Q: The target is a MobA-like NTP transferase domain-containing protein from Xanthomonadaceae.

Target sequence: MTGGATLDHAVVVLAAGSSARLGQPKQLLRIDGETLLHRVVRLARSANPAALVVVLPPDANAIAEALGDQALTMVINPEPQRGMRSSLEVAAPLVAGFARVLVVTCDQPALEAAHLHALLRGACNALSGCAGTRLSGGIARDTRGVSLRGVPGGPDVDAEAPGGADADAGAVGVPAVVPGQWFDDLAGGSGDSGFRTRLRTLDPATVYLLDAPALALDIDTPENLHAAQSLGLLDSR

Starting nanobody (VHH): QLQLVESGGGLVQAGGSMRLSCAASRNVLNYYTGWHRQAPGKQRELVAKIRRLETHYADSVKGRFTISRDNTKNTVYLQMNSLKVEDTAVYYCAAVHAGAPPTYWGQGTQVTVSS

Here is the predicted structure of the unmutated complex.
């Protein structure tokens, strides 16, 4: 058996979220010279997906150019202000046929490939085929022990998941692995929360949850950006 | 409502084989259907699952157990070969539709592997 048989999954990268409060495209912020969007696509590709779909906002020419000539599919969400559900809806025709779909955003600078690989393995080992990221349970710290809790942000600071991304009550969120069939029935959950509510209602014996409180950090304002840069989490411009 | 009824358990010598059956009250092609097991004092763990043509196995049973399905009988099977004492547990059939809860569970069947 080659790794191809275990790779029968698709990836959706949610990159249509607003950058209005930040004042610059968050997708183009950099870590070690690599844009956040290019970085998350590279991490997702390390899991060898059968399809890789990137959901972009309108007028995204500069963002699309940052991805270069990679083999992937870009789709435009014409109304990203309608929330994460609208981005999932535009991706649905391209991914609903897959047994598993990995959903990621581009605004989690602490994301590593190992996390995505663990979610895909965990989903395979879960009866439901689902896995999610548990963002609660503590304060993430850098390697020096300095708290990352100093980075301001509201409940809607997920890049492509406005609303419903409440860290305390529904601390299960993206990255997540869900069945492609969930894209056929987006009305089965709250439109505001994407898939979070459905993940939280699964029998715990049938879903894999991976703790990663550092992934709660997101960049939404110039103050958030400056703090992350001062901590070395993002490149100084 | 989906009902699941397990059968085929019992006592077997280590190194032996046994086949469990899970009869479903209706078609389960679009459900993830599979087997969990629970040894005394332990948490229930996934053993194997199947949906359509996709199968998956826990590392502890890979190469020894095979899950299969007969859609004309709405029945899922677990063929267990090279059984070890550590495989002793109550085996439960379970099914979940990918789109939503609930999870349906059978009542369980005891498998005891003697040394």
């Amino acid at each position: 058996m080659t790794g191809g048989a275990t790779l029968d999954h698709a990836v959706v990268v949610l990159a249509a979220g607003s950058s209005a409060r930040l004042g610059q495209p968050k997708q183009l912020l950099r870590i070690d010279g690599e844009t956040l969007l290019h970085r998350v696509v590279r991490l997702a590709r390390s899991a060898n997906p059968a399809a890789l779909v990137v959901v972009l906002p309108p007028d995204a020419n500069a963002i699309a150019e940052a991805l270069g000539d990679q083999a992937l599919t870009m789709v435009i969400n014409p109304e990203p202000q309608r929330g994460m559900r609208s981005s999932l809806e535009v991706a649905a025709p391209l991914v609903a046929g897959f047994a598993r779909v990995l959903v990621v955003t581009c605004d989690q600078p602490a994301l590593e490939a190992a996390h995505l690989h663990a979610l895909l393995r965990g989903a395979c080992n879960a009866l439901s085929g689902c896995a999610g990221t548990r963002l609660s349970g503590g304060i993430a710290r850098d390697t020096r022990g300095v708290s990352l809790r100093g980075v301001p942000g509201g409940p809607d600071v997920d890049a492509e998941a406005p609303g419903g991304a409440d860290a305390d009550a529904g601390a299960v969120g993206v990255p997540a692995v869900v069945p492609g069939q969930w894209f056929d029935d987006l009305a089965g959950g709250s439109g505001d929360s994407g898939f979070r509510t459905r993940l939280r209602t699964l029998d715990p014996a049938t879903v894999y949850l991976l703790d990663a409180p550092a992934l709660a950090l997101d960049i939404d304002t110039p103050e958030n950006l400056h703090a992350a840069q001062s901590l070395g989490l993002l490149d100084s411009r | 409502q989906l009902q699941l009824v397990e059968s085929g358990g019992g006592l077997v010598q280590a190194g032996g084989s046994m086949r469990l059956s899970c009869a479903a009250s209706r078609n389960v092609l679009n459900y993830y259907t599979g087997w969990h097991r629970q040894a005394p004092g332990k948490q229930r763990e996934l053993v194997a699952k199947i949906r359509r043509l996709e199968t998956h196995y826990a590392d502890s049973v890979k190469g020894r157990f095979t899950i299969s399905r007969d859609n004309t009988k709405n029945t899922v099977y677990l063929q267990m070969n090279s059984l070890k004492v550590e495989d002793t547990a109550v085996y439960y059939c379970a099914a979940v539709h990918a789109g939503a809860p609930p999870t349906y569970w059978g009542q369980g069947t005891q498998v005891t592997v003697s040394s």

A: All structures and binding outcomes here are computed predictions, with no measurements behind them.

Q: Numbering each chain sequentially, the first mutant is G99→R in the binder's CDR3, where glycine makes a backbone hydrogen bond to target R198. Is it predicted to bind more strongly?

A: Yes, it appears to, and it becomes the template, the design that further swaps build on. R99 keeps the backbone bond and adds a salt bridge to target D185. The gain likely comes from placing a long, positive side chain within reach of that acidic residue.

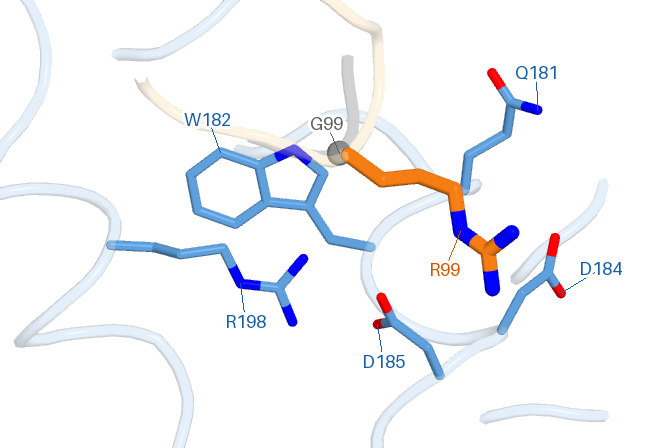
G99→R near target D184, D185 and R198, with the old side chain gray, the new one orange and target residues blue. The close-ups each come from a single predicted structure, whose polar contacts are dashed; only those that persist from model to model count as bonds in the text.

Q: Binder Y32 in CDR1 rests against target L127, R51 in CDR2 hydrogen-bonds to target Q181, and T103 in CDR3 touches target D203 and T206. True or false: Y32→W, R51→Y and T103→K together strengthen predicted binding.

A: False; predicted binding gets far weaker, and the template stays. The mutant has no reliable placement on the target, so contacts cannot show which swap is responsible.

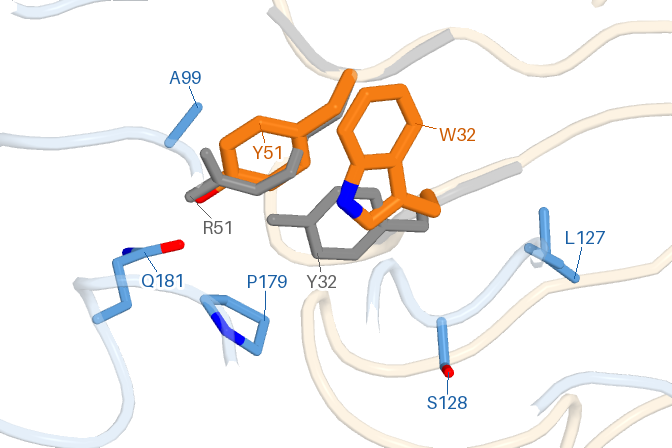
Y32→W and R51→Y laid onto the template's pose, near target L127, P179 and Q181.

Q: Binder G34 in CDR1 only grazes target L127. Does G34→L hurt or help modelled binding?

A: It hurts badly, leaving no credible modelled complex, and is dropped. Glycine has no side chain, so it may be leaving room for target L127 that leucine would fill.

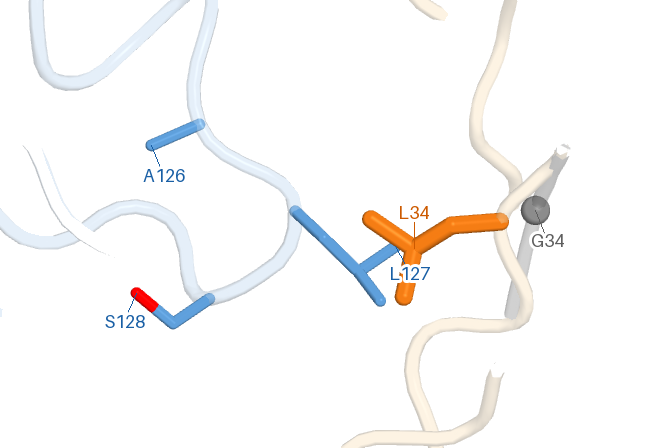
G34→L overlaid on the template's pose, beside target A126, L127 and S128.

Q: In CDR2, R51→F replaces the arginine bonded to target Q181, and L53→T changes a residue with no lasting target contact. Is this a predicted improvement or a regression?

A: A predicted improvement, and both swaps enter the template. F51 lies against target Q181, while T53 still makes no consistent contact. A flat ring against glutamine may be worth more than an exposed hydrogen bond that competes with water, though neither swap is tested alone.

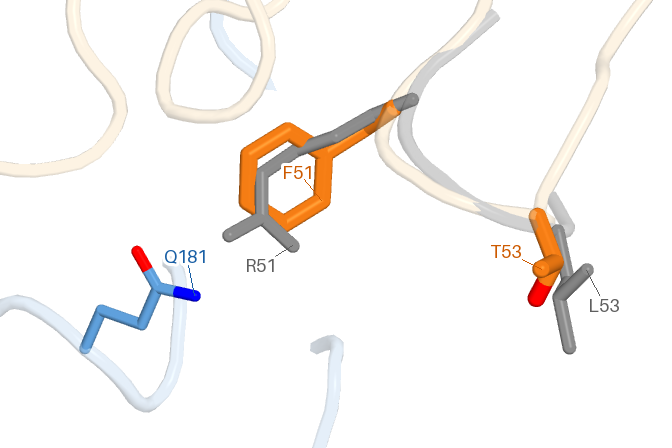
R51→F and L53→T with target Q181.

Q: Binder Y32 now touches target L127 and P179. H56 in CDR2 sits against target C124 and N125, hydrogen-bonding to the former's backbone and to the latter. Is Y32→W with H56→Q predicted to bind more strongly?

A: No, it appears to bind more weakly, so neither swap is kept. W32 holds target L127 but loses P179, and Q56 merely brushes target L7, C124 and N125. Losing histidine's bonds and ring packing is a plausible cause, although tryptophan may contribute.

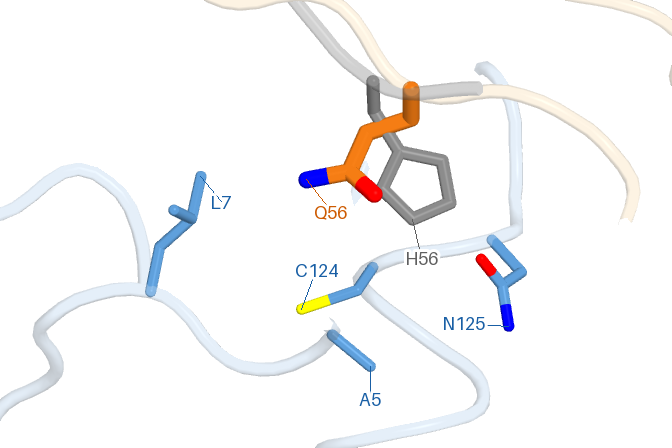
H56→Q near target L7, C124 and N125.

Q: Binder Y32 meets target L127 and P179, F51 meets target Q181, and T103 meets target T206. True or false: Y32→F, F51→I and T103→P strengthen predicted binding.

A: False; it is expected to be far weaker, and the template stands. No dependable pose emerges. Removing a hydroxyl, losing a ring or constraining the CDR3 backbone with proline could each matter.

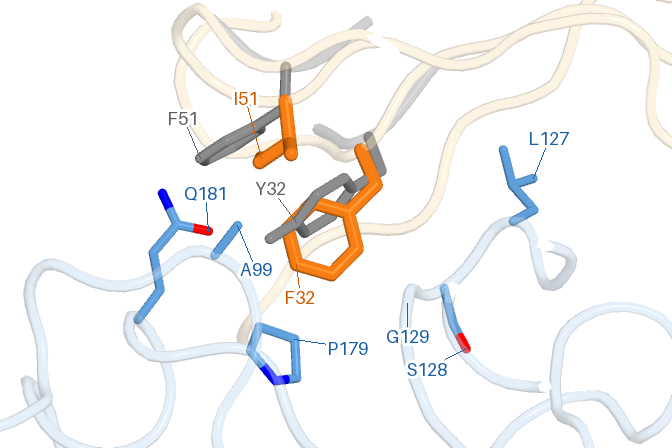
Y32→F and F51→I near target L127, P179 and Q181.

Q: In CDR3, A100 skims target W182, P101 leans on target L202, and P102 has no regular partner. Do A100→T, P101→D and P102→D hurt or help?

A: They help predicted binding, and all three join the template. D101 keeps the contact with target L202 and settles against target R198, forming a salt bridge, while T100 and D102 make no stable contact. That charge pairing is the likeliest explanation, but it is not isolated, and other contacts along the loop shift.

Binder V96 trades target S128 for T206, the backbone of binder A98 trades its bond to target W182 for one to R198, and binder T103 gains target D203. Binder R99 loses a salt bridge that the previous template makes with target D184.

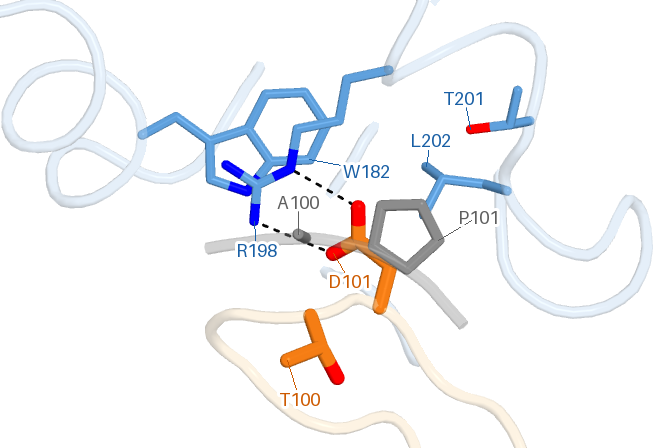
P101→D and A100→T near target W182, R198 and L202.

Q: Binder Y32 rests on target L127, while E54 in CDR2 has no persistent contact. Is Y32→I with E54→F an improvement or a regression?

A: A large predicted regression, so it is set aside. I32 touches target L127 and S128, and F54 remains unengaged. These contacts do not explain the drop.

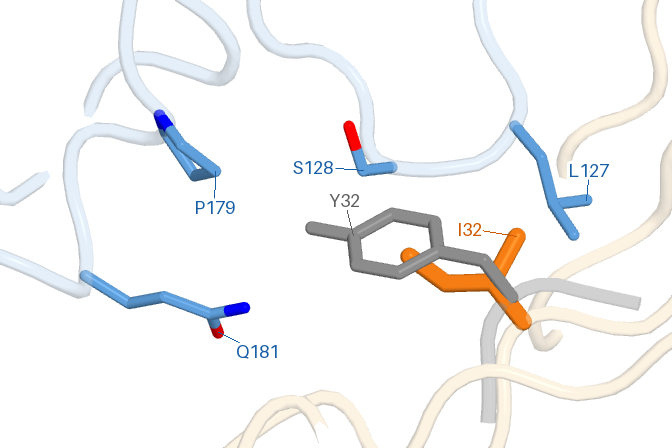
Y32→I among target L127, S128, P179 and Q181.

Q: K49 in the binder's CDR2 hydrogen-bonds to the backbone of target A123, C124 and A126 and lies along L127. Is the K49→I mutant predicted to bind more strongly?

A: No, it appears to bind far more weakly and is discarded. It finds no convincing pose. Lysine's ammonium group can donate hydrogen bonds to several backbone carbonyls at once, whereas isoleucine's side chain donates none, so this single swap probably removes an anchor.

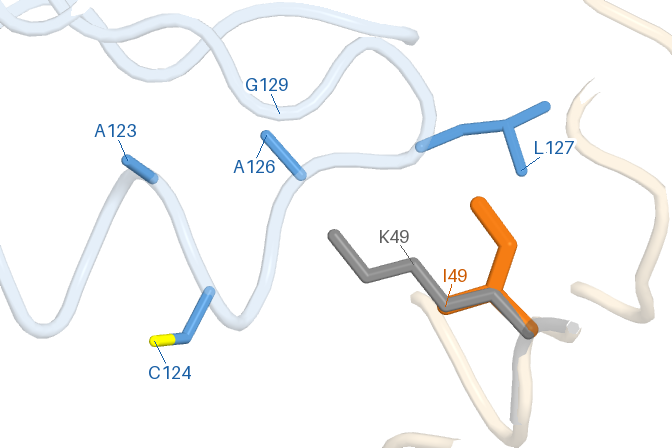
K49→I laid onto the template's pose, by target A123, C124, A126 and L127.

Q: Binder Y32 contacts target L127, H56 bonds to target C124 and N125, and D101 pairs with target R198 and touches L202. True or false: Y32→P, H56→F and D101→G strengthen predicted binding.

A: False; predicted binding gets weaker, and the template is unchanged. P32 still meets target L127, F56 touches target C124 and N125 without hydrogen bonds, and G101 hardly reaches target L202. Binder A98 also loses its backbone bond to target R198. The missing polar contacts probably outweigh two gains: binder H36 bonds to the backbone of target A205, and binder V96 reaches target S128.

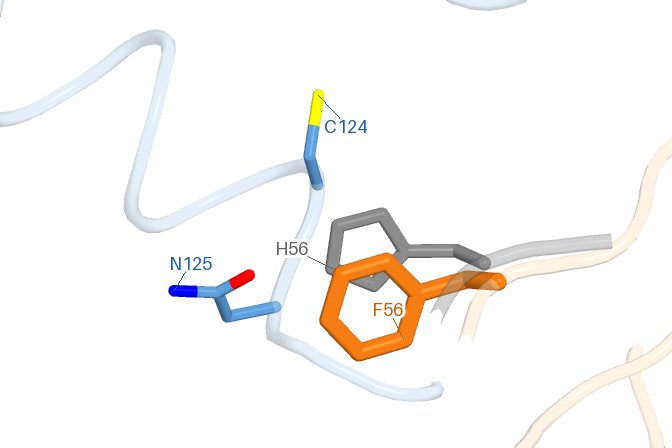
H56→F beside target C124 and N125.

Q: Binder G34 and CDR3's A94 both graze target L127, and R99 has a backbone bond to target R198. Do G34→R, A94→N and R99→Q hurt or help?

A: They hurt predicted binding severely and are not kept. There is no trustworthy complex to inspect. Crowding at position 34 would fit the leucine result, but the other swaps may share the blame.

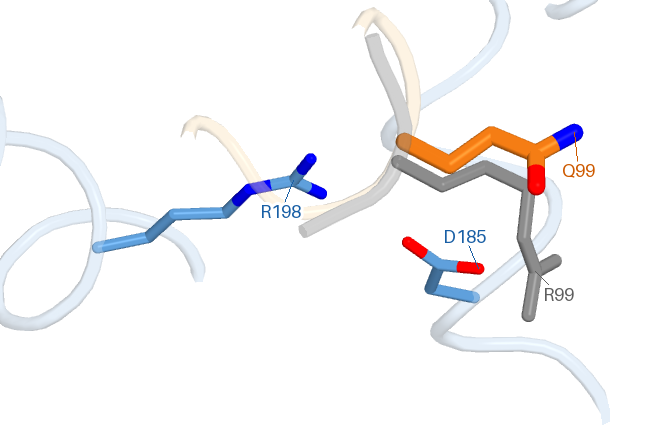
R99→Q overlaid on the template's pose, near target D185 and R198.

Q: In CDR2, K49 grips the target backbone, E54 has no fixed partner, and Y57 lightly touches target N125. Is K49→L with E54→V and Y57→K an improvement or a regression?

A: A steep predicted regression, so the template holds. No clear binding position emerges. Leucine, like isoleucine, cannot replace lysine's hydrogen bonds, which may be enough to explain the loss.

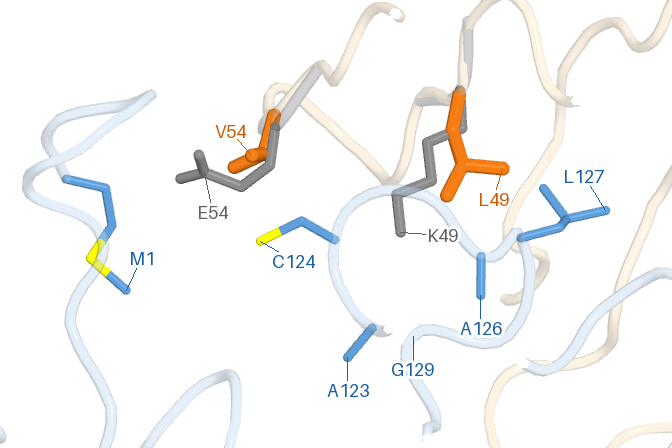
K49→L and E54→V placed on the template's pose, with target A123, C124 and A126.

Q: In CDR1, Y32 lies against target L127 and T33 just brushes it. Is Y32→D with T33→V predicted to bind more strongly?

A: No, it appears far weaker and is dropped. Its placement is uncertain, but a charged aspartate is plausibly a poor neighbour for the target's hydrophobic L127. Valine's share is unknown.

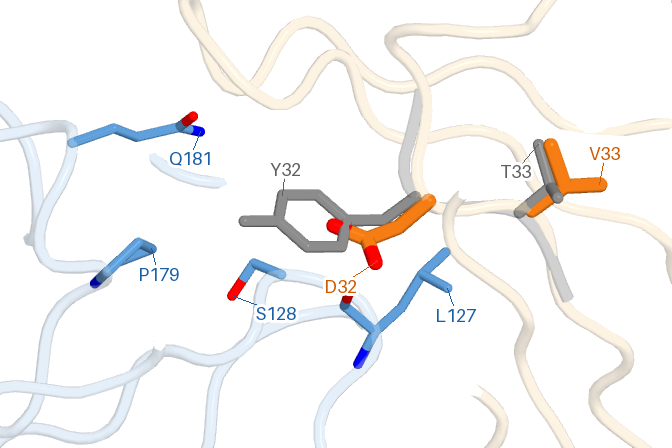
Y32→D and T33→V laid onto the template's pose, near target L127, S128 and P179.

Q: Binder G34 skims target L127, Y57 skims target N125, and A98 makes backbone bonds to target Q181 and R198. True or false: G34→Y, Y57→V and A98→M strengthen predicted binding.

A: False; computed binding falls sharply, and the template remains. Without a reliable pose the cause is unsettled, though tyrosine again puts bulk where glycine seems to leave needed space.

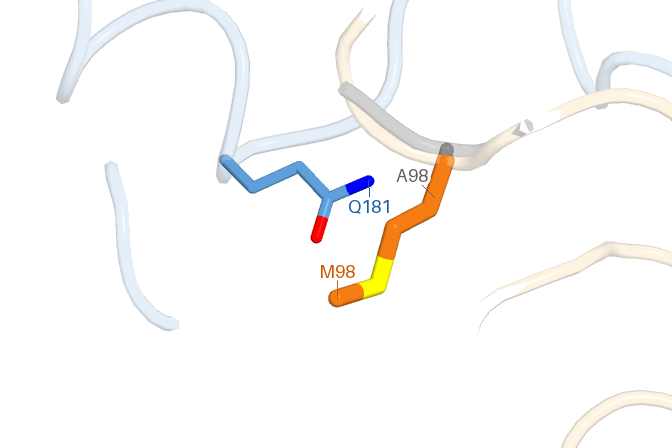
A98→M overlaid on the template's pose, beside target Q181.

Q: Binder T33 and CDR3's A95 scarcely reach target L127, while V96 sits against target L127 and T206. Do T33→L, A95→M and V96→Y hurt or help?

A: They hurt modelled binding and are left out. L33 and M95 remain marginal contacts. Y96 keeps target L127 and gains S128 and L202 but loses T206, and binder A98 regains its backbone bond to target W182. The contacts give no clear reason for the decline; touching more of the target need not mean fitting it better.

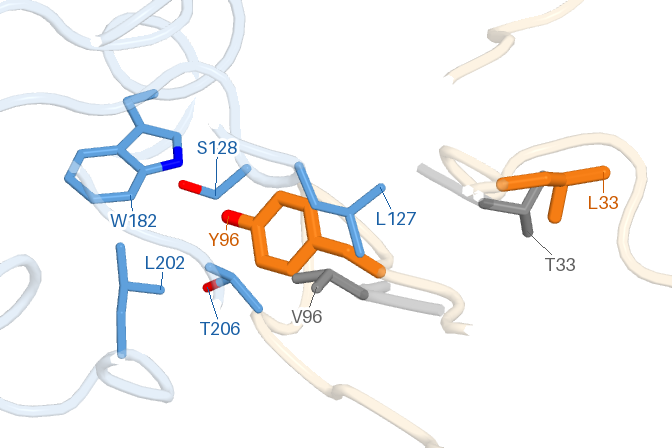
V96→Y and T33→L near target L127, S128, L202 and T206.

Q: Binder G34 grazes target L127, and T103 rests on target D203. Is G34→D with T103→H an improvement or a regression?

A: A large predicted regression, and neither swap is kept. The complex is poorly defined. Aspartate would bring both bulk and charge near target L127, a likely problem, although histidine's effect cannot be separated.

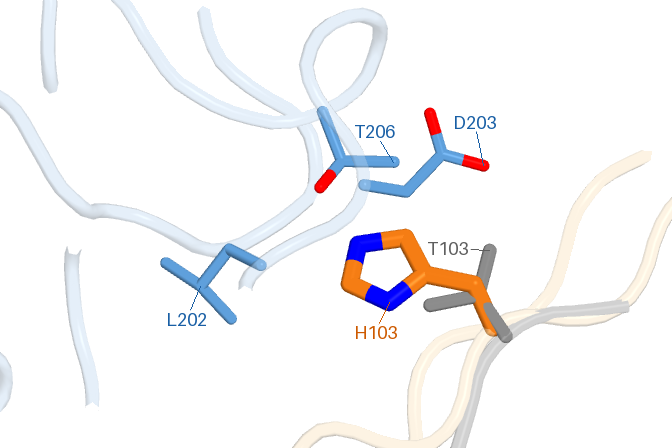
T103→H placed on the template's pose, near target L202, D203 and T206.

Q: Binder T33 brushes target L127, and R99 makes its backbone bond to target R198. Is T33→R with R99→Y predicted to bind more strongly?

A: No, it appears to bind much more weakly, so the template stays. No dependable pose is available to explain why. Tyrosine could in principle keep a backbone bond, so the old contacts do not settle it either.

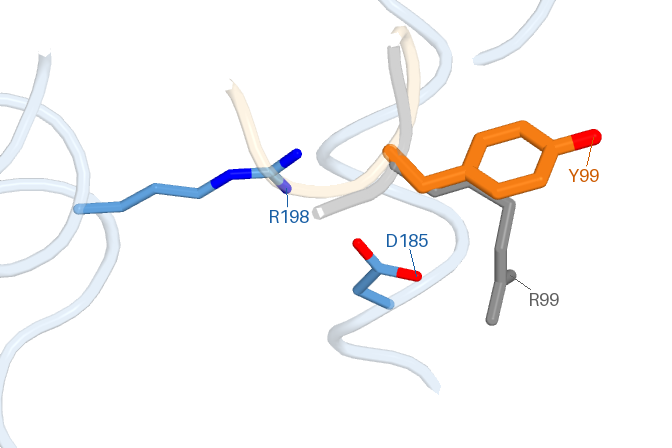
R99→Y laid onto the template's pose, near target D185 and R198.

Q: Which design comes out best overall?

A: The template carrying R51→F, L53→T, G99→R, A100→T, P101→D and P102→D. It is predicted to bind far better than the start, with a confidently modelled interface.

Its sequence: QLQLVESGGGLVQAGGSMRLSCAASRNVLNYYTGWHRQAPGKQRELVAKIFRTETHYADSVKGRFTISRDNTKNTVYLQMNSLKVEDTAVYYCAAVHARTDDTYWGQGTQVTVSS

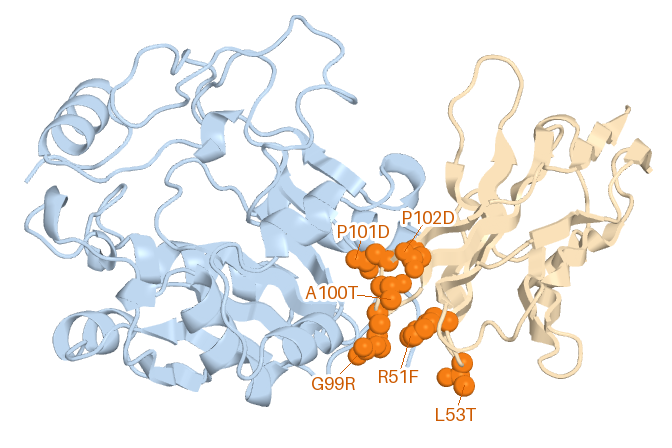
The whole final complex, with the target pale blue, the binder pale orange and side chains that differ from the start as orange spheres.

Q: What does this target want from a binder?

A: The predictions favor surrounding target L127 with binder Y32, V96 and the framework residues H36 and L46, while keeping glycine at 34. Next to that patch they favor hydrogen-bond donors: K49 for the backbone of target A123, C124 and A126, and probably H56 for target C124 and N125. Phenylalanine at binder 51 does well alongside T53, although its contact with target Q181 does not persist in the final model.

In CDR3, they favor aspartate at 101 facing target R198, as part of a joint change, and arginine at 99, though its early salt bridges are absent from the final model. Backbone bonds from binder A98 and R99 hold target R198, binder T103 meets target D203, and framework W105 hydrogen-bonds to that same aspartate.

The clearest things to avoid, each backed by a single-swap prediction, are bulk at binder 34 and an aliphatic replacement for K49. Every mutant that alters binder Y32, T33, H56 or T103 is also predicted to bind worse, but those swaps always come with others, so the case for keeping each is less certain.